Researcher: The binder covers a mostly helical surface of an RNA polymerase sigma factor, where hydrophobic side chains lie among charged ones beside a short loop.

The target sequence is: MSADNELAERLRAGDATALREAYDRHGAAVLYLAQRVLGNAADAEDVTQVTFVAAWAGRDGFDPQRGTLLAWLLGIARRKAVDRVRAAAREQRATGAAQAQPPAAPAAESPERVVDRLVVADELRRLPEDQRRTLELAFFDDLTHAQIAAVTGLPLGTVKSHLRRGMASLRRRWEVDGATLGSRSAGPSRAL

The starting minibinder, 63 residues long, is: MINEIIELIHNAKSKEELKGAKEEFQEYLEDLKDNPDFLSPEDAEDFIEFHLEFFEILIERFE

A model of the two together, with the target as the first chain:
Amino acid sequence: MSADNELAERLRAGDATALREAYDRHGAAVLYLAQRVLGNAADAEDVTQVTFVAAWAGRDGFDPQRGTLLAWLLGIARRKAVDRVRAAAREQRATGAAQAQPPAAPAAESPERVVDRLVVADELRRLPEDQRRTLELAFFDDLTHAQIAAVTGLPLGTVKSHLRRGMASLRRRWEVDGATLGSRSAGPSRAL
Amino acid sequence: MINEIIELIHNAKSKEELKGAKEEFQEYLEDLKDNPDFLSPEDAEDFIEFHLEFFEILIERFE
């Protein structure tokens, strides 16, 4: 049983210290999602706080068999961020303040794609450090195996071994938990 | 590269479209074989094989 599952069970049991631990562990990922969607730091911080308040209020709706705690939190955050965007648009039409905006960030990424990327990153953190480091360089930084060897100082054969073992570990974990990682179509909203 | 894979998976609305998306990704990877950053053809083949396996795992995960 993962530490995240233990934390989620304590949260469902009404242990308020589990909420603080969830914030400490996952708050940065929730904030990152909100920032990518909203493009406004103050709104992103607000959405982050509202996400954890909503998670506490709806804790009985979390189903660890449908996904990880992080995936669930990101689902809540996605809905809150989208609701914020829609509310801001309505307020702008009502006030005629179309020009009052901060400039939009470069084309905002789809919240679903940001969530999926964060879930993958979280899964990599559960690997042994050498495997995690090499997979992160391959998946997120698009480095070739030779480039990874150069950056890490590891022999090329060692890099290949780490990548192979890391990929095998992900495949094993995701085969066992295949239905639980990433409730992507409707997100965790069905559980709330 | 992960962003492109996730994009292709999310845009596909059927198993047929997922198969087509994987073929499109494979063609993209094959075009990279001539990239001078690869130390050898074997290095390029390892890179391609690795990323195709990654695509399959993500399909199974996010399908």

How should I read each round?

Modeller: Every structure and outcome here is computed, not measured. Each round compares a substitution with the current lead, the best design so far. Residues numbered above 100 belong to the target, and the others we discuss to the binder.

Researcher: Does E60L, in helix 3, improve recognition of the target?

Modeller: Yes, predicted recognition improves. E60 forms a salt bridge with R171 but sits near the like-charged E175. Leucine instead rests against R171, W174 and E175, probably trading repulsion for nonpolar contact. Although some contacts elsewhere lapse, including the N11 hydrogen bond to R113, this becomes the current lead.

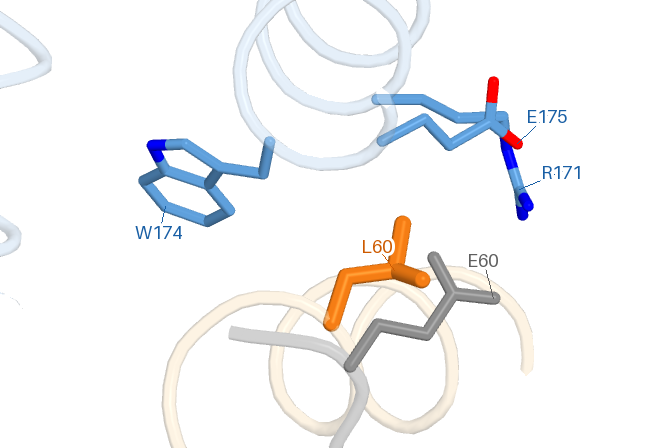
E60L beside R171, W174 and E175, with the old side chain gray, the new one orange and target residues blue. Here and below, any dashes link polar atoms that lie close in one sampled model; the text goes by what most predictions agree on, which may be fewer bonds.

Researcher: Does D43K, in helix 3, weaken the interaction?

Modeller: Yes, the predicted interaction weakens greatly. D43 hydrogen-bonds to the backbone of A146, and lysine cannot accept such a bond. That may explain the loss, but the variant cannot be placed reliably on the target.

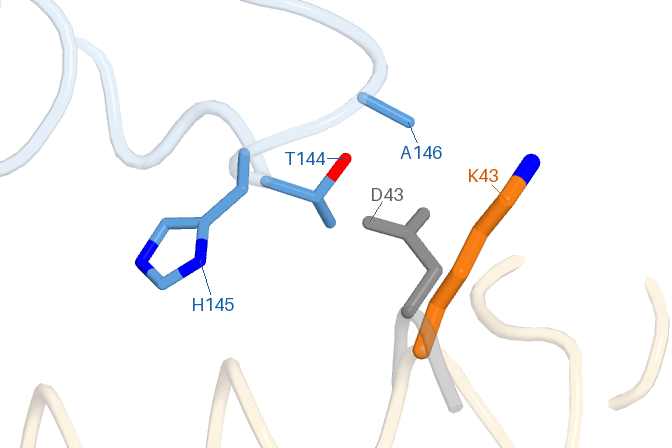
D43K near target residues T144, H145 and A146.

Researcher: Does I57E, in the same helix, make the binder stick better?

Modeller: No, modelled binding is worse. Glutamate keeps the contacts isoleucine makes with M167, R171 and W174, and adds a salt bridge to R171. The cost of putting a charge against methionine and tryptophan probably outweighs that gain.

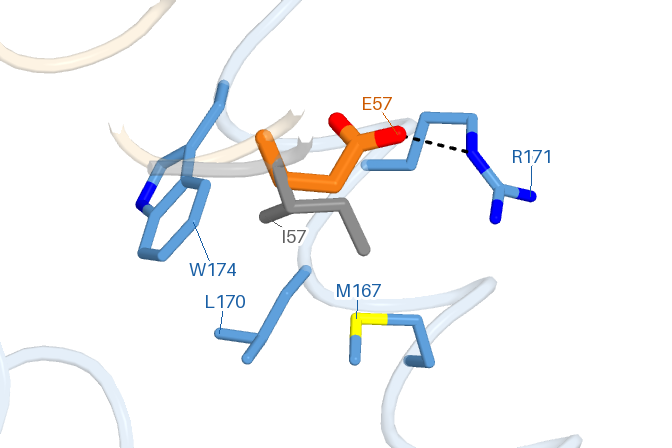
I57E among target residues M167, L170, R171 and W174.

Researcher: Does E63A, at the binder's C-terminus, improve recognition?

Modeller: No, predicted recognition is essentially unaffected. E63 has a backbone hydrogen bond to R184, whereas alanine makes no lasting contact. That bond seems dispensable here, and the current lead keeps E63.

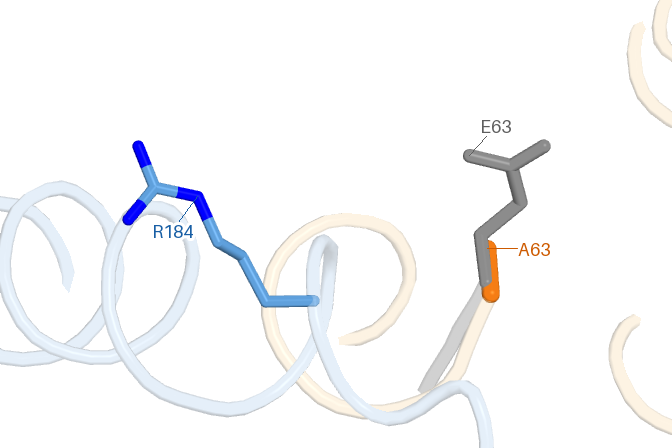
E63A beside target residue R184.

Researcher: Does L60D weaken the interaction?

Modeller: Yes, it weakens the computed interaction. Leucine's packing against R171, W174 and E175 disappears, and aspartate finds no stable partner. It is probably too short and polar, and it returns negative charge to the vicinity of E175.

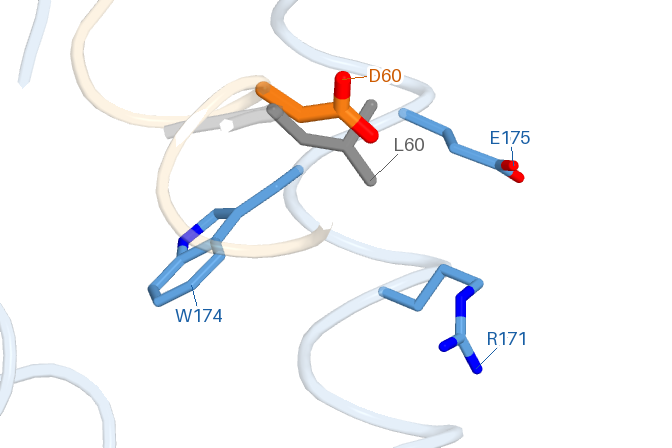
L60D with target residues R171, W174 and E175.

Researcher: Does E56I, in helix 3, make the binder stick better?

Modeller: No, predicted binding is far worse. E56 forms a salt bridge with R171 that isoleucine cannot make, which suggests that this charge pair matters. The variant has no dependable bound arrangement, so its contacts are unknown.

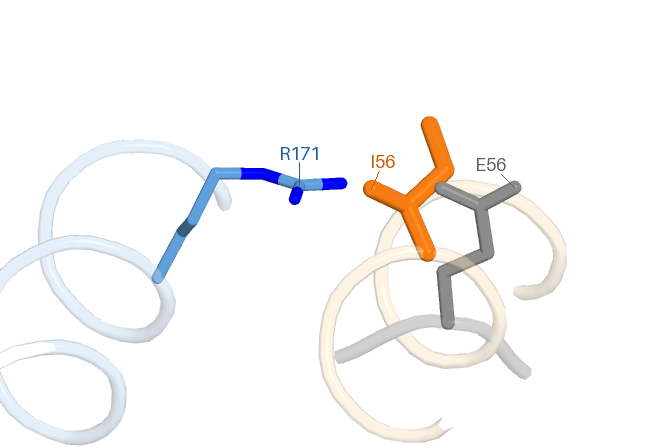
E56I laid onto the earlier design's pose, beside target residue R171.

Researcher: Does F62Y, at the end of helix 3, improve recognition?

Modeller: No, modelled recognition worsens. Phenylalanine lies against D116 and V120. Tyrosine still touches D116 and hydrogen-bonds to it, but leaves V120. The polar bond apparently fails to repay the lost hydrophobic contact.

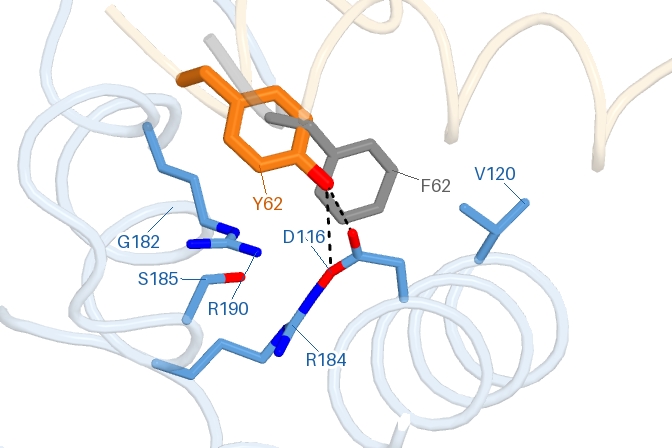
F62Y with target residues including D116 and V120.

Researcher: Does L58Y, also in helix 3, weaken the interaction?

Modeller: Yes, the predicted interaction is much weaker. Leucine only grazes V120 and W174, while tyrosine packs against both. However, F62 loses D116 and V120, and N3 loses its hydrogen bond to R117. The larger ring may gain its contacts by displacing more useful ones.

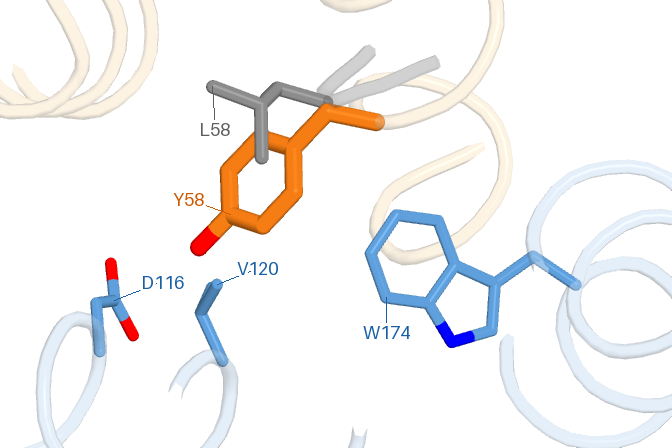
L58Y near target residues D116, V120 and W174.

Researcher: Does L60A make the binder stick better?

Modeller: No, binding is expected to worsen. Alanine retains contact with E175 but does not reach R171 or W174. This suggests that leucine contributes through packing, beyond simply removing a negative charge.

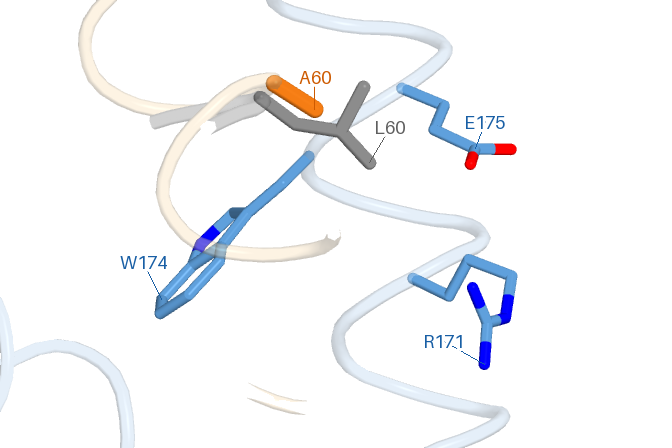
L60A with target residues R171, W174 and E175.

Researcher: Does L60W improve recognition?

Modeller: No, computed recognition worsens. Tryptophan touches W174 and E175 but gives up leucine's contact with R171, and F50 loses H145. Fit seems to count for more than hydrophobic bulk, and L60 stays.

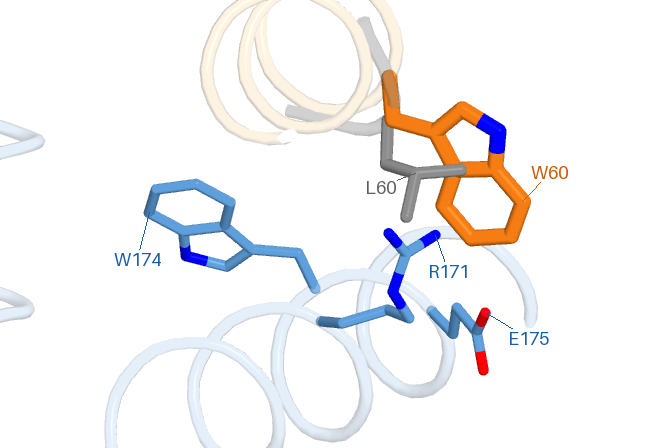
L60W with target residues R171, W174 and E175.

Researcher: Does H10R, in helix 1, weaken the interaction?

Modeller: No, the predicted interaction tightens. Histidine hydrogen-bonds to D116, whereas arginine forms salt bridges with E112 and D116. A long, positive side chain plausibly suits this acidic patch. Nearby, N3 gains a hydrogen bond to the R113 backbone, and E4 a salt bridge to R113. H10R joins E60L in the current lead.

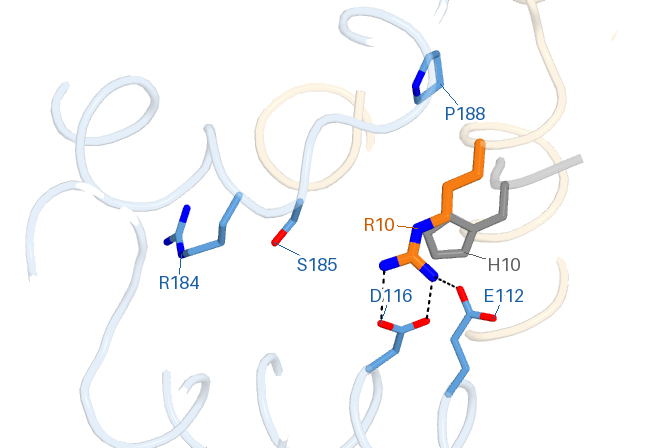
H10R with target residues including E112 and D116.

Researcher: Does R10K make the binder stick better?

Modeller: No, modelled binding stays roughly where it is. Lysine makes the same salt bridges with E112 and D116, so positive charge with enough reach appears to be what matters. The current lead keeps R10.

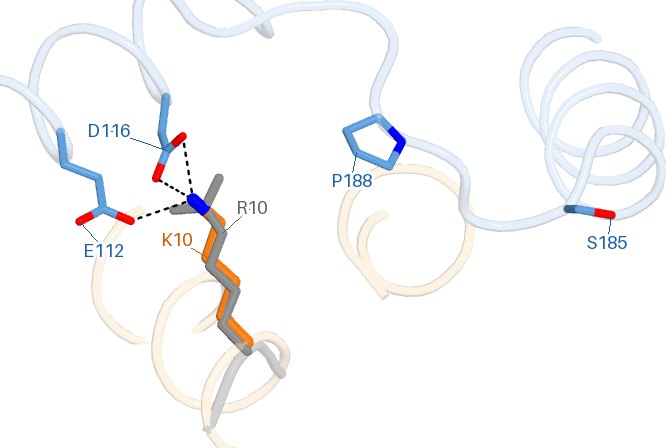
R10K with target residues including E112 and D116.

Researcher: Does E63A improve recognition now that R10 is present?

Modeller: No, predicted recognition is far worse. E63 only brushes G187, and alanine has no persistent contact. Farther away, F38 loses T144, L39 loses A146, and D43 loses its hydrogen bond to the A146 backbone. The local contacts do not explain this, but a substitution tolerated in one design can evidently be costly in a close relative.

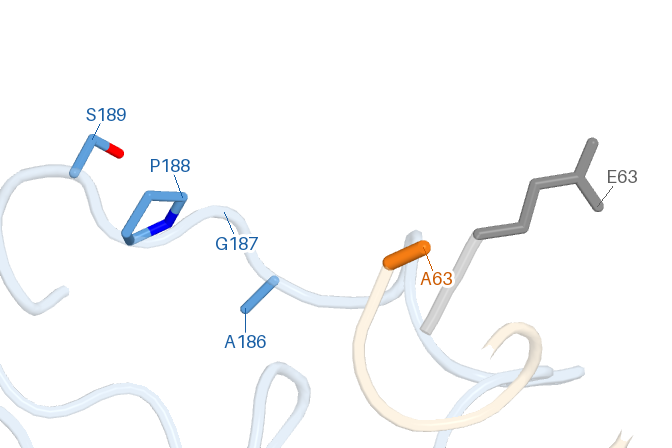
E63A near target residues A186, G187, P188 and S189.

Researcher: Does F47I, in helix 3, weaken the interaction?

Modeller: Yes, the computed interaction weakens sharply. F47 rests on T144 in the target's loop. The smaller, branched isoleucine may be unable to replace the flat ring, though the variant's placement is too uncertain to show this.

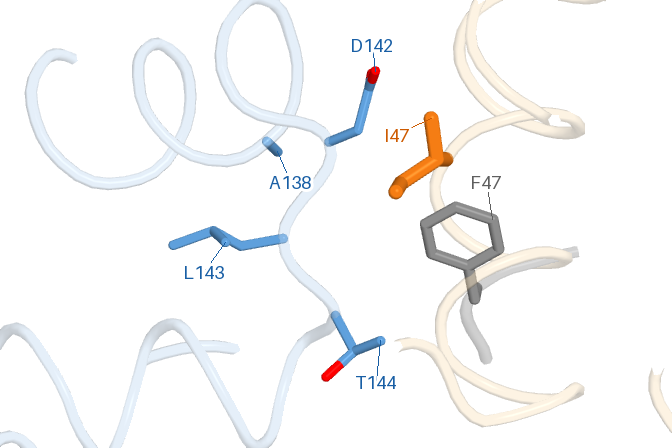
F47I laid onto the earlier design's pose, near target residues A138, D142, L143 and T144.

Researcher: Does K19R, in helix 2, make the binder stick better?

Modeller: No, predicted binding is about the same. Neither side chain engages the target consistently, and the charge is conserved, so the interface probably sees little difference. K19 stays.

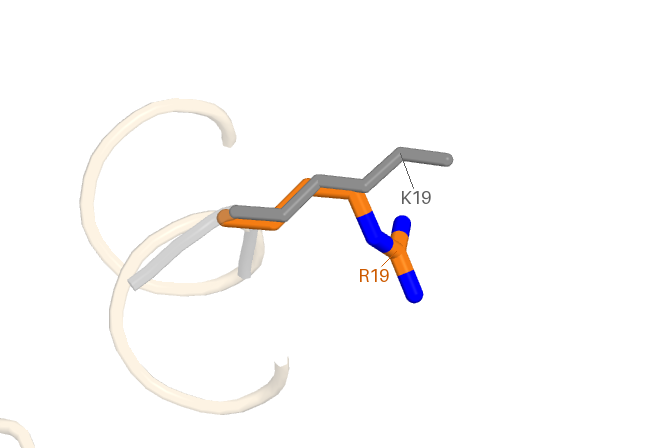
K19R, with no target residue close enough to be drawn.

Researcher: Does D43M improve recognition?

Modeller: No, modelled recognition worsens. In the current lead, D43 hydrogen-bonds to T144 and the A146 backbone. Methionine exchanges those bonds for contact with L156, and L39 loses A146. Together with D43K, this suggests that the site prefers a short hydrogen-bond acceptor.

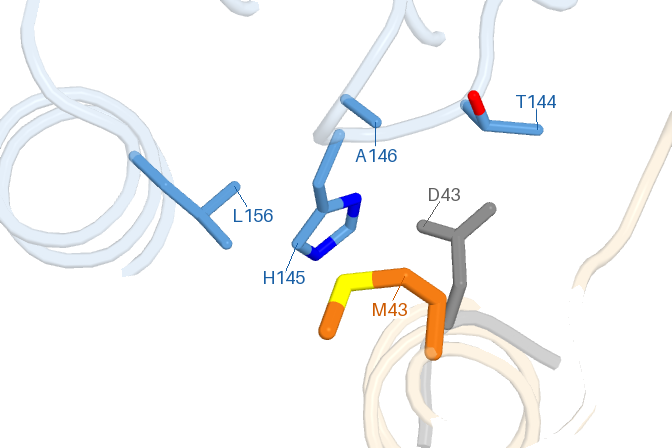
D43M near target residues T144, H145, A146 and L156.

Researcher: Which design comes out best overall?

Modeller: The one carrying E60L and H10R. It is predicted to bind far better than the starting design, and its interface is modelled with confidence.

Its sequence is: MINEIIELIRNAKSKEELKGAKEEFQEYLEDLKDNPDFLSPEDAEDFIEFHLEFFEILILRFE

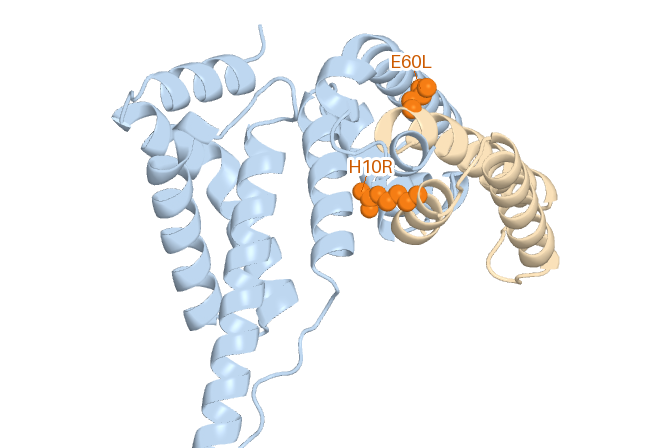
The whole final complex, with the target pale blue, the binder pale orange and the changed side chains, R10 and L60, as orange spheres.

Researcher: What does this target want from a binder?

Modeller: On helix 1, the predictions favor arginine or lysine at position 10, facing E112 and D116. Alongside it, E4 and E7 pair with R113, and N3 hydrogen-bonds to R117.

On helix 3, they favor a hydrophobic face: F47 on T144, I57 against M167 and W174, a medium-sized leucine at 60 across R171, W174 and E175, and F62 on V120. F50 and F54 cover the patch around F139 and M167, although no substitution tests them. Polar anchors complete the interface, with aspartate at 43 for T144 and the A146 backbone, and probably glutamate at 56, though its salt bridge to R171 is not among the final design's contacts.

The predictions disfavor negative charge at 57 or 60, a tiny or very bulky residue at 60, tyrosine at 58 or 62, isoleucine at 47 or 56, and long side chains at 43. With R10 present, they also favor keeping E63, despite how little it touches the target.